Researcher: A phenylalanine on one strand of the target, sporulation protein YabP from a Bacillota bacterium, offers its ring to our nanobody.

The target sequence is: MAESKIPGTEHKLVLLNQEQMDLSGISRVESFNPEEILLETSLGLLTIKGEGLDMHNLNLERGVVEIAGLVTEIRYSERTAGKRSILEKIFR

The starting nanobody is: QVQLQESGGGLVQAGGSLRLSCAASGNTFGIDIMGWYRQAPGKEREFVAAIFDGDNTSYADSVKGRFTISRDNAKNTVYLQMNSLKPEDTAVYYCASLNIDYWGQGTQVTVSS

The two are predicted to dock like this:
């Protein structure tokens, strides 16, 4: 279990009936298509896979995302540093 | 720096249509994912629509089926086609990068009954 319960900065994921997901602590949307959503959270990268996925509320000022569609996988991983490094090199 | 300029707002009768444009200029790094938000007086700014790579789009439930987001990458311009407008669509509409790195100044849309 992650040590993410420190007050003041909190990532939550609530999944209802495998079809509605409410998220907090989201800082960026890295990518989206109806089969895969990649989000940056306060704790690392979050991959959501599914079918017919759609983000119907996206308030990054508050770090809130609401997703509909059939969710088949939820995976946390380390952020891929190479993607940022490549962009920095291109724009140097 | 990136500059986002909205246009196309105005006064329209309920049931009417408007097309908003958002032209991006300057350093366009970070505008690959774009969206429209709106804020009515006394309300929080709310999500309207977003466009992602590969023409993938997302819409708030309140506008789905009535609004269409699109873009022309050659012109660095994002569009919001608003059909079947209702008085509750009255708001200042903002173009933004989806990750909220850059905002436009907003364009007023007023729908009269």

How do they meet?

Modeller: The structures and outcomes I describe are computed predictions, plausible but unmeasured. Numbering runs sequentially along each chain, not by an antibody scheme, and residues are the binder's unless I assign them to the target.

That ring, target F32, lies against F52 and N56 of CDR2. In CDR3, N99 hydrogen-bonds to the backbone of target V29, and D101 pairs with target R28. From the framework, F47 covers target H56, N57 and L58, while E44 forms a salt bridge with target R62. Each trial is compared with the reference, the best design so far.

Researcher: Is F52L with T57S and S58G neutral for predicted binding?

Modeller: No, it's predicted to be very detrimental, with no reliable pose. In CDR2, F52 rests on target F32 and M55, S58 hydrogen-bonds to target D54, and T57 is peripheral. Losing an aromatic ring and a hydroxyl together probably undermines this patch.

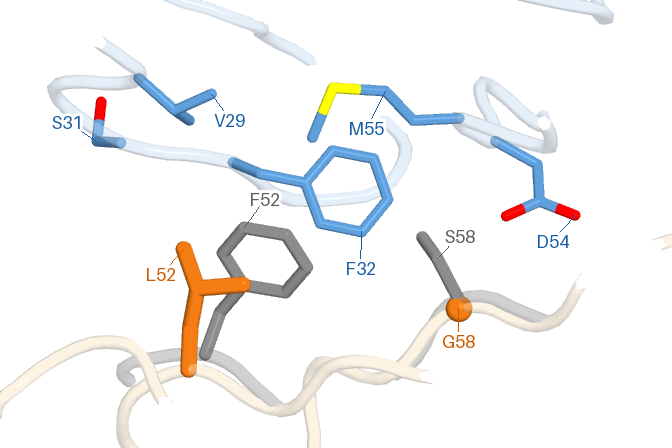
F52L and S58G are overlaid on the earlier pose near target F32, D54 and M55, with old side chains gray, new ones orange and target residues blue. These views use one predicted model apiece and draw its polar contacts as dashes; the text goes by what most predictions agree on, which may be fewer bonds.

Researcher: How does N56R with N99D and I100V compare with the reference?

Modeller: It probably underperforms by a wide margin, and its placement is uncertain. N56 originally meets target F32 and N33, while I100 only grazes the target. Aspartate at 99 lacks asparagine's side-chain hydrogen-bond donor, which may cost the bond to target V29.

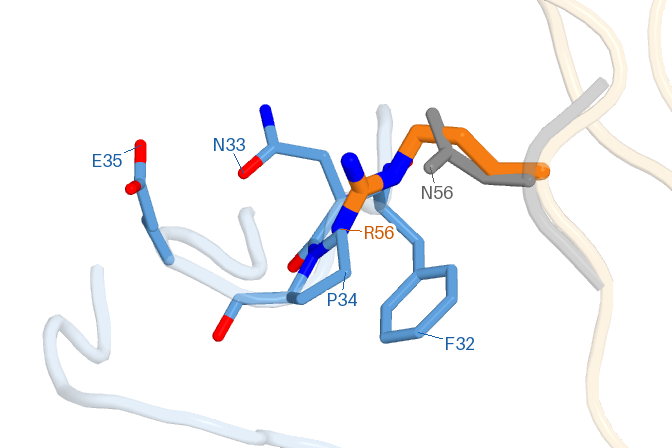
N56R is overlaid on the earlier pose beside target F32, N33 and P34.

Researcher: Say we introduce F29S, N99D and I100G. Gain, loss or no real change?

Modeller: A large predicted loss, without a dependable pose. Serine removes the CDR1 ring that lies on target F91, aspartate alters the side chain beside target R28 and V29, and glycine may loosen CDR3.

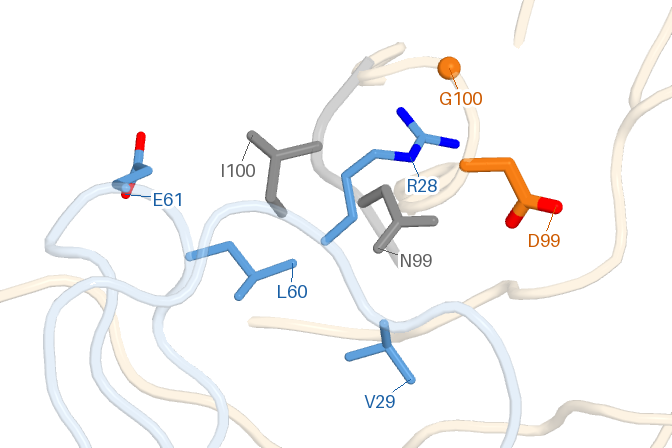
N99D and I100G are overlaid on the earlier pose near target R28, V29, L60 and E61.

Researcher: Tell me what F29L, Y59R and L98P do to affinity.

Modeller: They raise predicted affinity, and all three enter the reference. In CDR3, position 98 trades target V29 and L58 for target L60. Position 29 gives up target F91, and 59 stays peripheral. D32 in CDR1 gains a salt bridge with target R28, although D101 now sits near the like-charged target E61. Proline may hold CDR3 in a useful shape, but its effect isn't isolated.

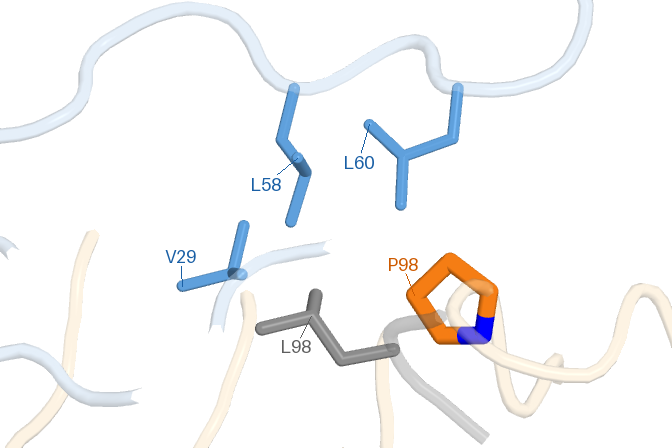
L98P is shown with target V29, L58 and L60.

Researcher: Do D32N, N99Q and D101E improve predicted binding?

Modeller: No, it's expected to be far worse, in a different pose. Neutral N32 loses the salt bridge to target R28. The longer Q99 lies against target L58 instead of bonding to target V29, and E101 just brushes target N57. Even conservative mutations can apparently upset contacts that depend on charge and reach.

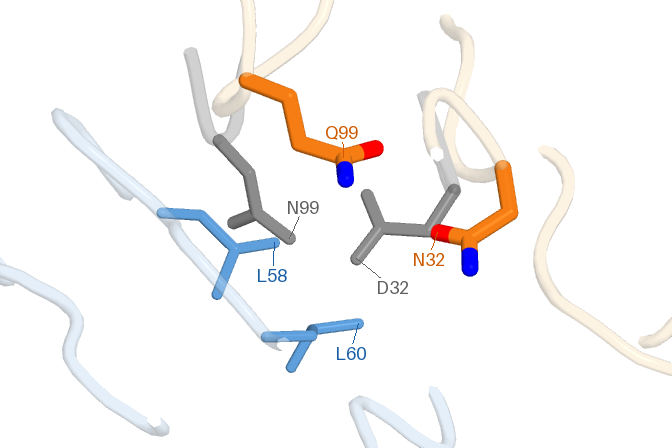
N99Q and D32N appear near target L58 and L60, with the old binder overlaid on the new pose.

Researcher: Say whether D32N with A50F and F52E raises binding.

Modeller: It doesn't; predicted binding falls sharply, and no clear pose emerges. F52 in the reference sits among target V29, F32, M55 and L58, a greasy setting poorly suited to glutamate. The charge facing target R28 also goes, and F50 might crowd target L58.

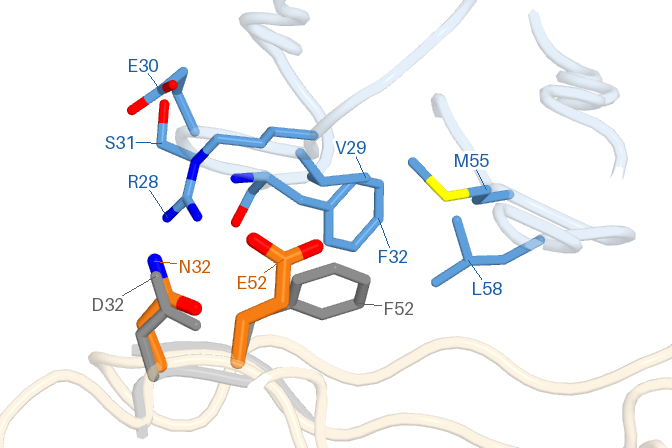
F52E and D32N are overlaid on the earlier pose near target R28, F32, M55 and L58.

Researcher: Are D32P, N99R and D101F neutral together?

Modeller: No, they're predicted to be highly detrimental, leaving the pose unresolved. Proline removes the acidic partner of target R28, while R99 could bring a positive charge beside it. Any relief from removing the acid near target E61 seems insufficient.

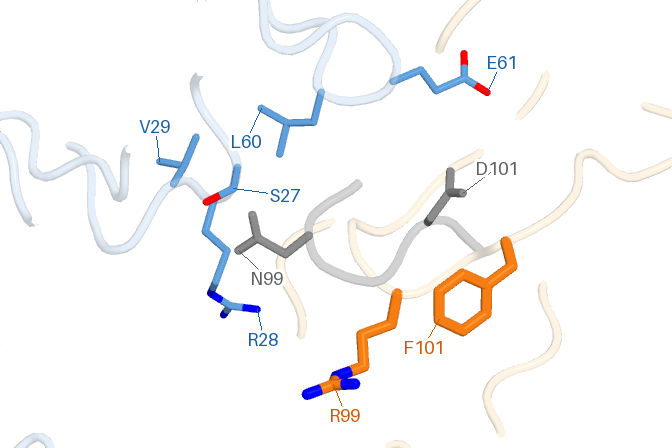
N99R and D101F are overlaid on the earlier pose near target R28, V29 and E61.

Researcher: Evaluate I33L, N56Q and R59D against the reference.

Modeller: They probably underperform it badly, with no convincing placement. I33 in CDR1 touches target V29, and N56 hydrogen-bonds to the backbone of target F32. Altered branching and length could spoil those fits, while D59 might repel target D54.

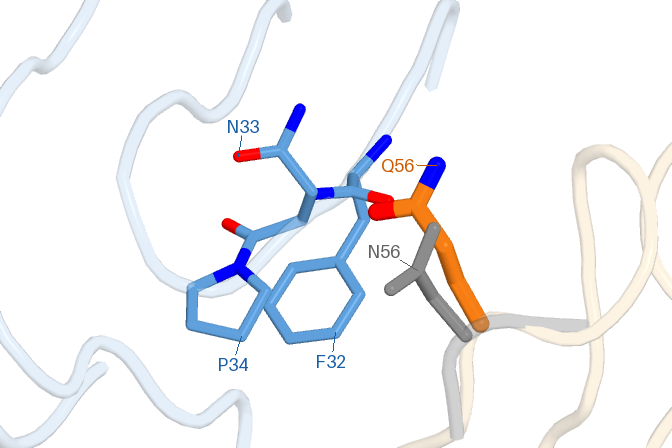
N56Q is overlaid on the earlier pose beside target F32, N33 and P34.

Researcher: Suppose we make D55G, R59Y and P98L. Gain, loss or no real change?

Modeller: A large predicted loss. Leucine at 98 meets target L58 instead of target L60. D32 loses its salt bridge to target R28, and N56 its bond to the backbone of target F32. Positions 55 and 59 make little contact either way, so altered loop shape is a plausible cause.

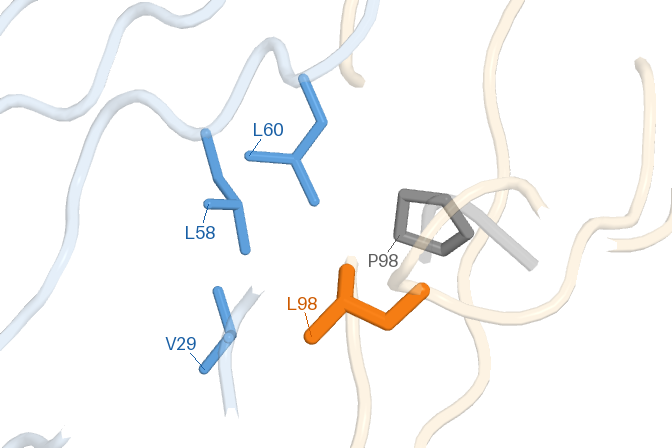
P98L is shown with target V29, L58 and L60.

Researcher: What do I33N, R59Y and N99D do to affinity?

Modeller: They greatly lower predicted affinity, and the pose is uncertain. Position 59 is marginal, but the other two both face target V29. I33N makes a hydrophobic contact polar, and N99D may break the hydrogen bond to that valine's backbone.

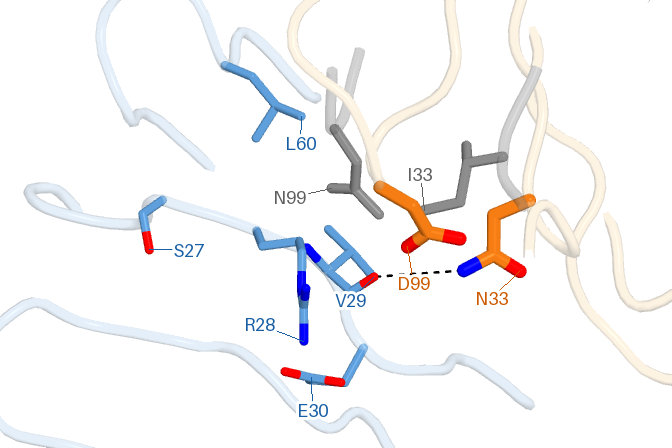
N99D and I33N are shown with target R28, V29 and E30.

Researcher: Would F52W, S58T and P98H make it bind better?

Modeller: No, modelled binding is much worse, with no trustworthy pose. Each enlarges a contacting residue: F52 in the hydrophobic patch, S58 bonded to target D54 and the backbone of target M55, and P98 against target L60. There may be too little room.

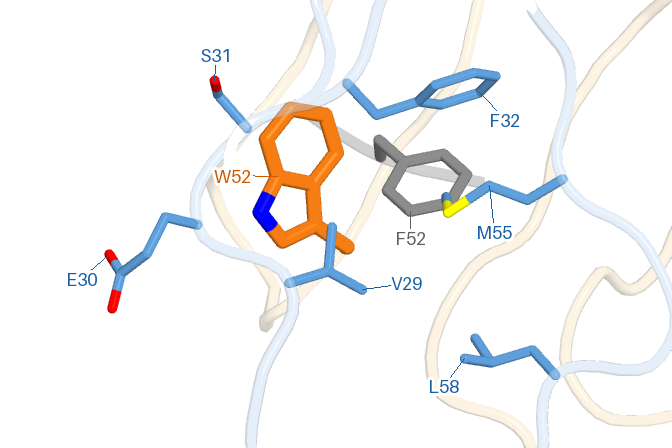
F52W is shown with target V29, F32, M55 and L58.

Researcher: Say whether N56H, R59F and P98D raise binding.

Modeller: They don't; they lower predicted binding. H56 touches target F32, N33 and P34 but lacks the backbone hydrogen bond, and F59 stays marginal. D98 and D101 now pair with target R28 in place of D32, N99 and I100 take over target L60, and F47 loses target H56. Extra salt bridges apparently don't repay what is lost.

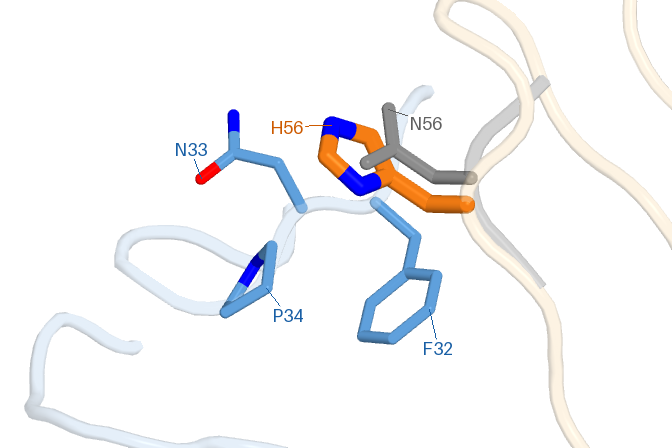
N56H is shown with target F32, N33 and P34.

Researcher: Is A50W with S58L and N99V a neutral change?

Modeller: No, it's computed to be severely detrimental, with no settled pose. Leucine and valine side chains cannot hydrogen-bond to target D54 or the backbone of target V29. Tryptophan may also overfill the space where A50 approaches target L58.

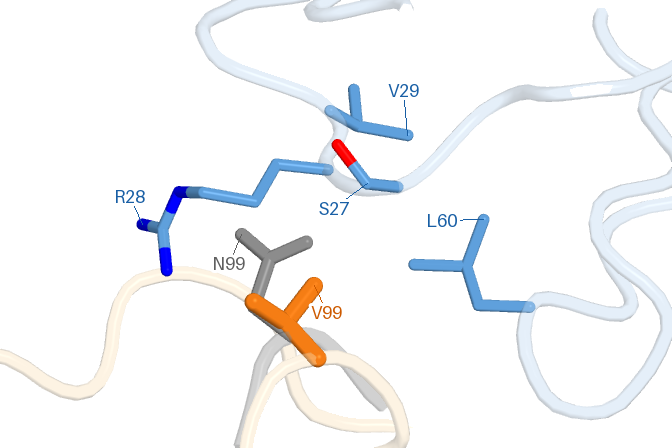
N99V is overlaid on the earlier pose near target R28, V29 and L60.

Researcher: How do I33F, T57G and N99Y fare against the reference?

Modeller: They probably fall far short, and the complex is poorly defined. Two rings replace smaller side chains beside target V29, possibly disrupting the bond from N99. T57 hardly contacts the target, though glycine could loosen CDR2. The blame can't be divided among them.

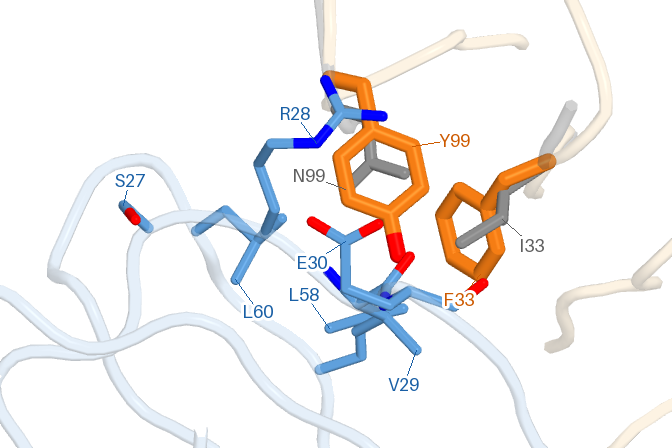
N99Y and I33F are overlaid on the earlier pose near target R28, V29 and L58.

Researcher: Say we build in S58K, R59H and N99D. Gain, loss or no real change?

Modeller: A heavy predicted loss, with no reliable placement. Lysine could in principle pair with target D54, but it is probably too long to reproduce serine's close hydrogen bonds. N99D again threatens the bond to target V29, while R59 has little contact to lose.

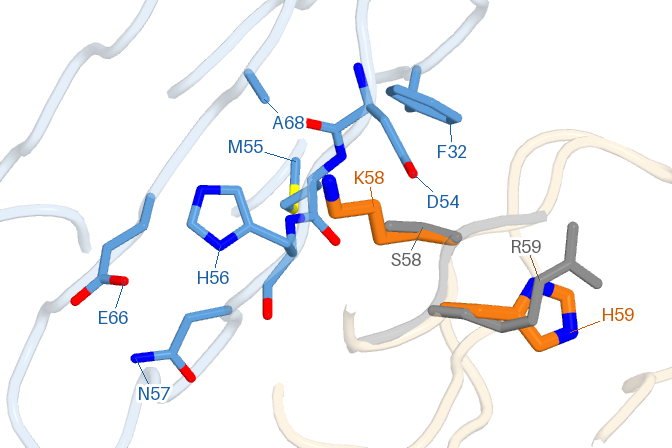
S58K and R59H are overlaid on the earlier pose near target D54, M55 and H56.

Researcher: Tell me what I33A, R59Y and I100S do to affinity.

Modeller: They lower expected affinity steeply and leave the pose in doubt. Alanine probably cannot reach target V29 as isoleucine does. R59 only skims the target and I100 has no lasting contact, so the contacts say little about their share.

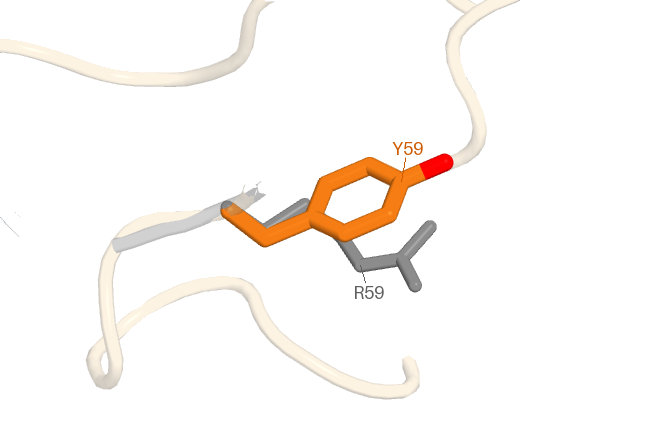
R59Y is overlaid on the earlier pose, with no target residue near enough to draw.

Researcher: Do I33V, N99D and D101Y improve binding?

Modeller: No, predicted binding is far worse, without a credible pose. Valine trims the side chain touching target V29, and aspartate changes the partner of that residue's backbone. Tyrosine removes the like charge near target E61, but any benefit appears outweighed.

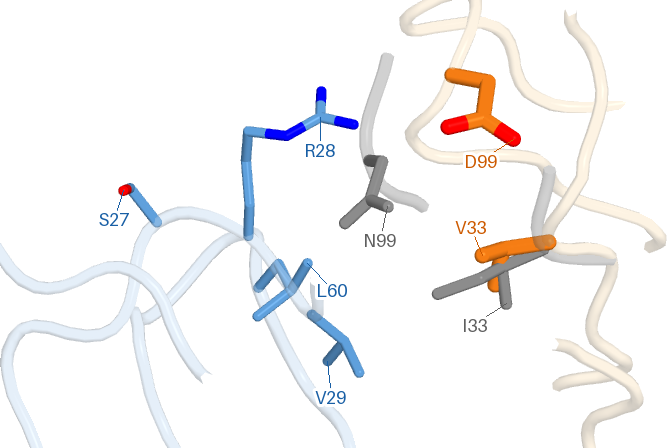
N99D and I33V are overlaid on the earlier pose near target R28, V29 and L60.

Researcher: Say whether I33F, D55G and N56R raise binding.

Modeller: They do, in the prediction, and all three join the reference. F33 keeps target V29 and adds target L58 and L87. R56 gives up a backbone hydrogen bond but extends along target F32, N33 and P34. Position 55 still makes no lasting contact.

The pose shifts, and I31 now lies against target I90 and F91, bonding backbone to backbone with the former. F52 loses target V29 and S58 its packing against target M55, while D101 leaves target E61. The broader hydrophobic contact may explain the gain. I33F and N56R each appear earlier in a losing combination, both times with N99 mutated, so context seems to matter.

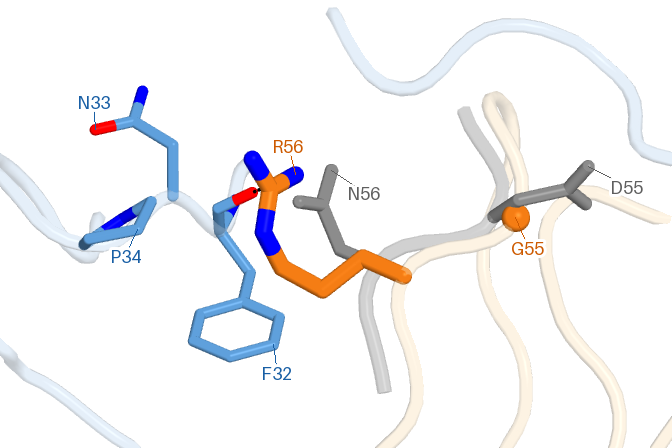
N56R and D55G are shown with target F32, N33 and P34.

Researcher: Are F33S, D53S and R56N neutral together?

Modeller: No, they're predicted to be strongly detrimental, with no dependable pose. S33 removes the ring spanning target V29, L58 and L87, and N56 shortens the side chain reaching target P34. D53 in CDR2, despite lying near the acidic target E88, bonds to its backbone and touches target L87, contacts serine may not preserve.

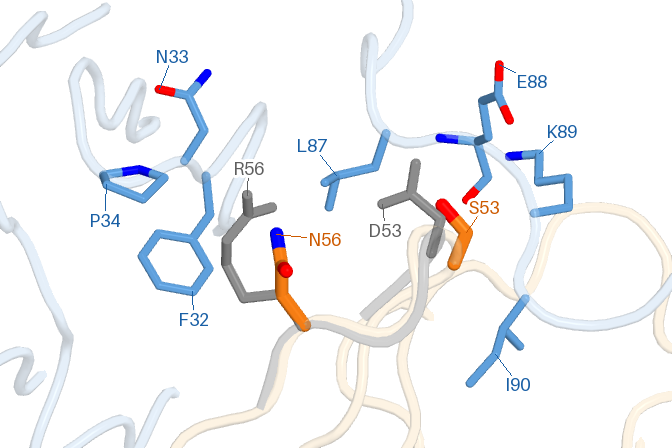
R56N and D53S are overlaid on the earlier pose near target F32, P34, L87 and E88.

Researcher: Which design is best overall?

Modeller: The one carrying F29L, I33F, D55G, N56R, Y59R and L98P. It is predicted to be far better than the start, with a confidently modelled interface.

Its sequence is: QVQLQESGGGLVQAGGSLRLSCAASGNTLGIDFMGWYRQAPGKEREFVAAIFDGGRTSRADSVKGRFTISRDNAKNTVYLQMNSLKPEDTAVYYCASPNIDYWGQGTQVTVSS

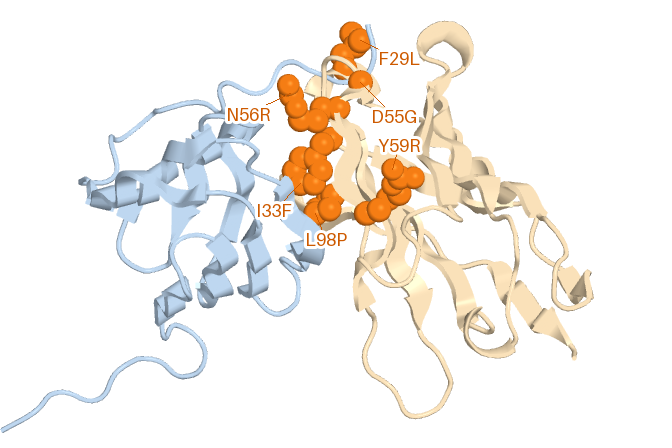
The final complex shows the target in pale blue and the binder in pale orange, with side chains that differ from the start as orange spheres.

Researcher: What does this target want from a binder?

Modeller: The mutations come in groups, so preferences at single positions are inferences. The predictions favor a hydrophobic centre, with phenylalanines at 33 and 52 together covering target V29, F32, M55, L58 and L87. Beside it, they favor proline at 98 against target L60 and, in this combination, arginine at 56 along target F32 to P34.

They also favor short polar side chains around that centre: D32 for target R28, S58 for target D54 and the backbone of target M55, and N99 for the backbone of target V29. Every trial replacing one of these three fares far worse.

Further out, I31 and nearby framework residues such as N73 hold target I90 and F91, while Y37, E44, R45, F47 and W103 line target H56 to R62. These contacts are untested by mutation.

The predictions disfavor combinations that shrink position 33 or make it polar, replace F52, add bulk at 50 or 58, or trade the existing hydrogen bonds for extra charge or hydrophobic surface.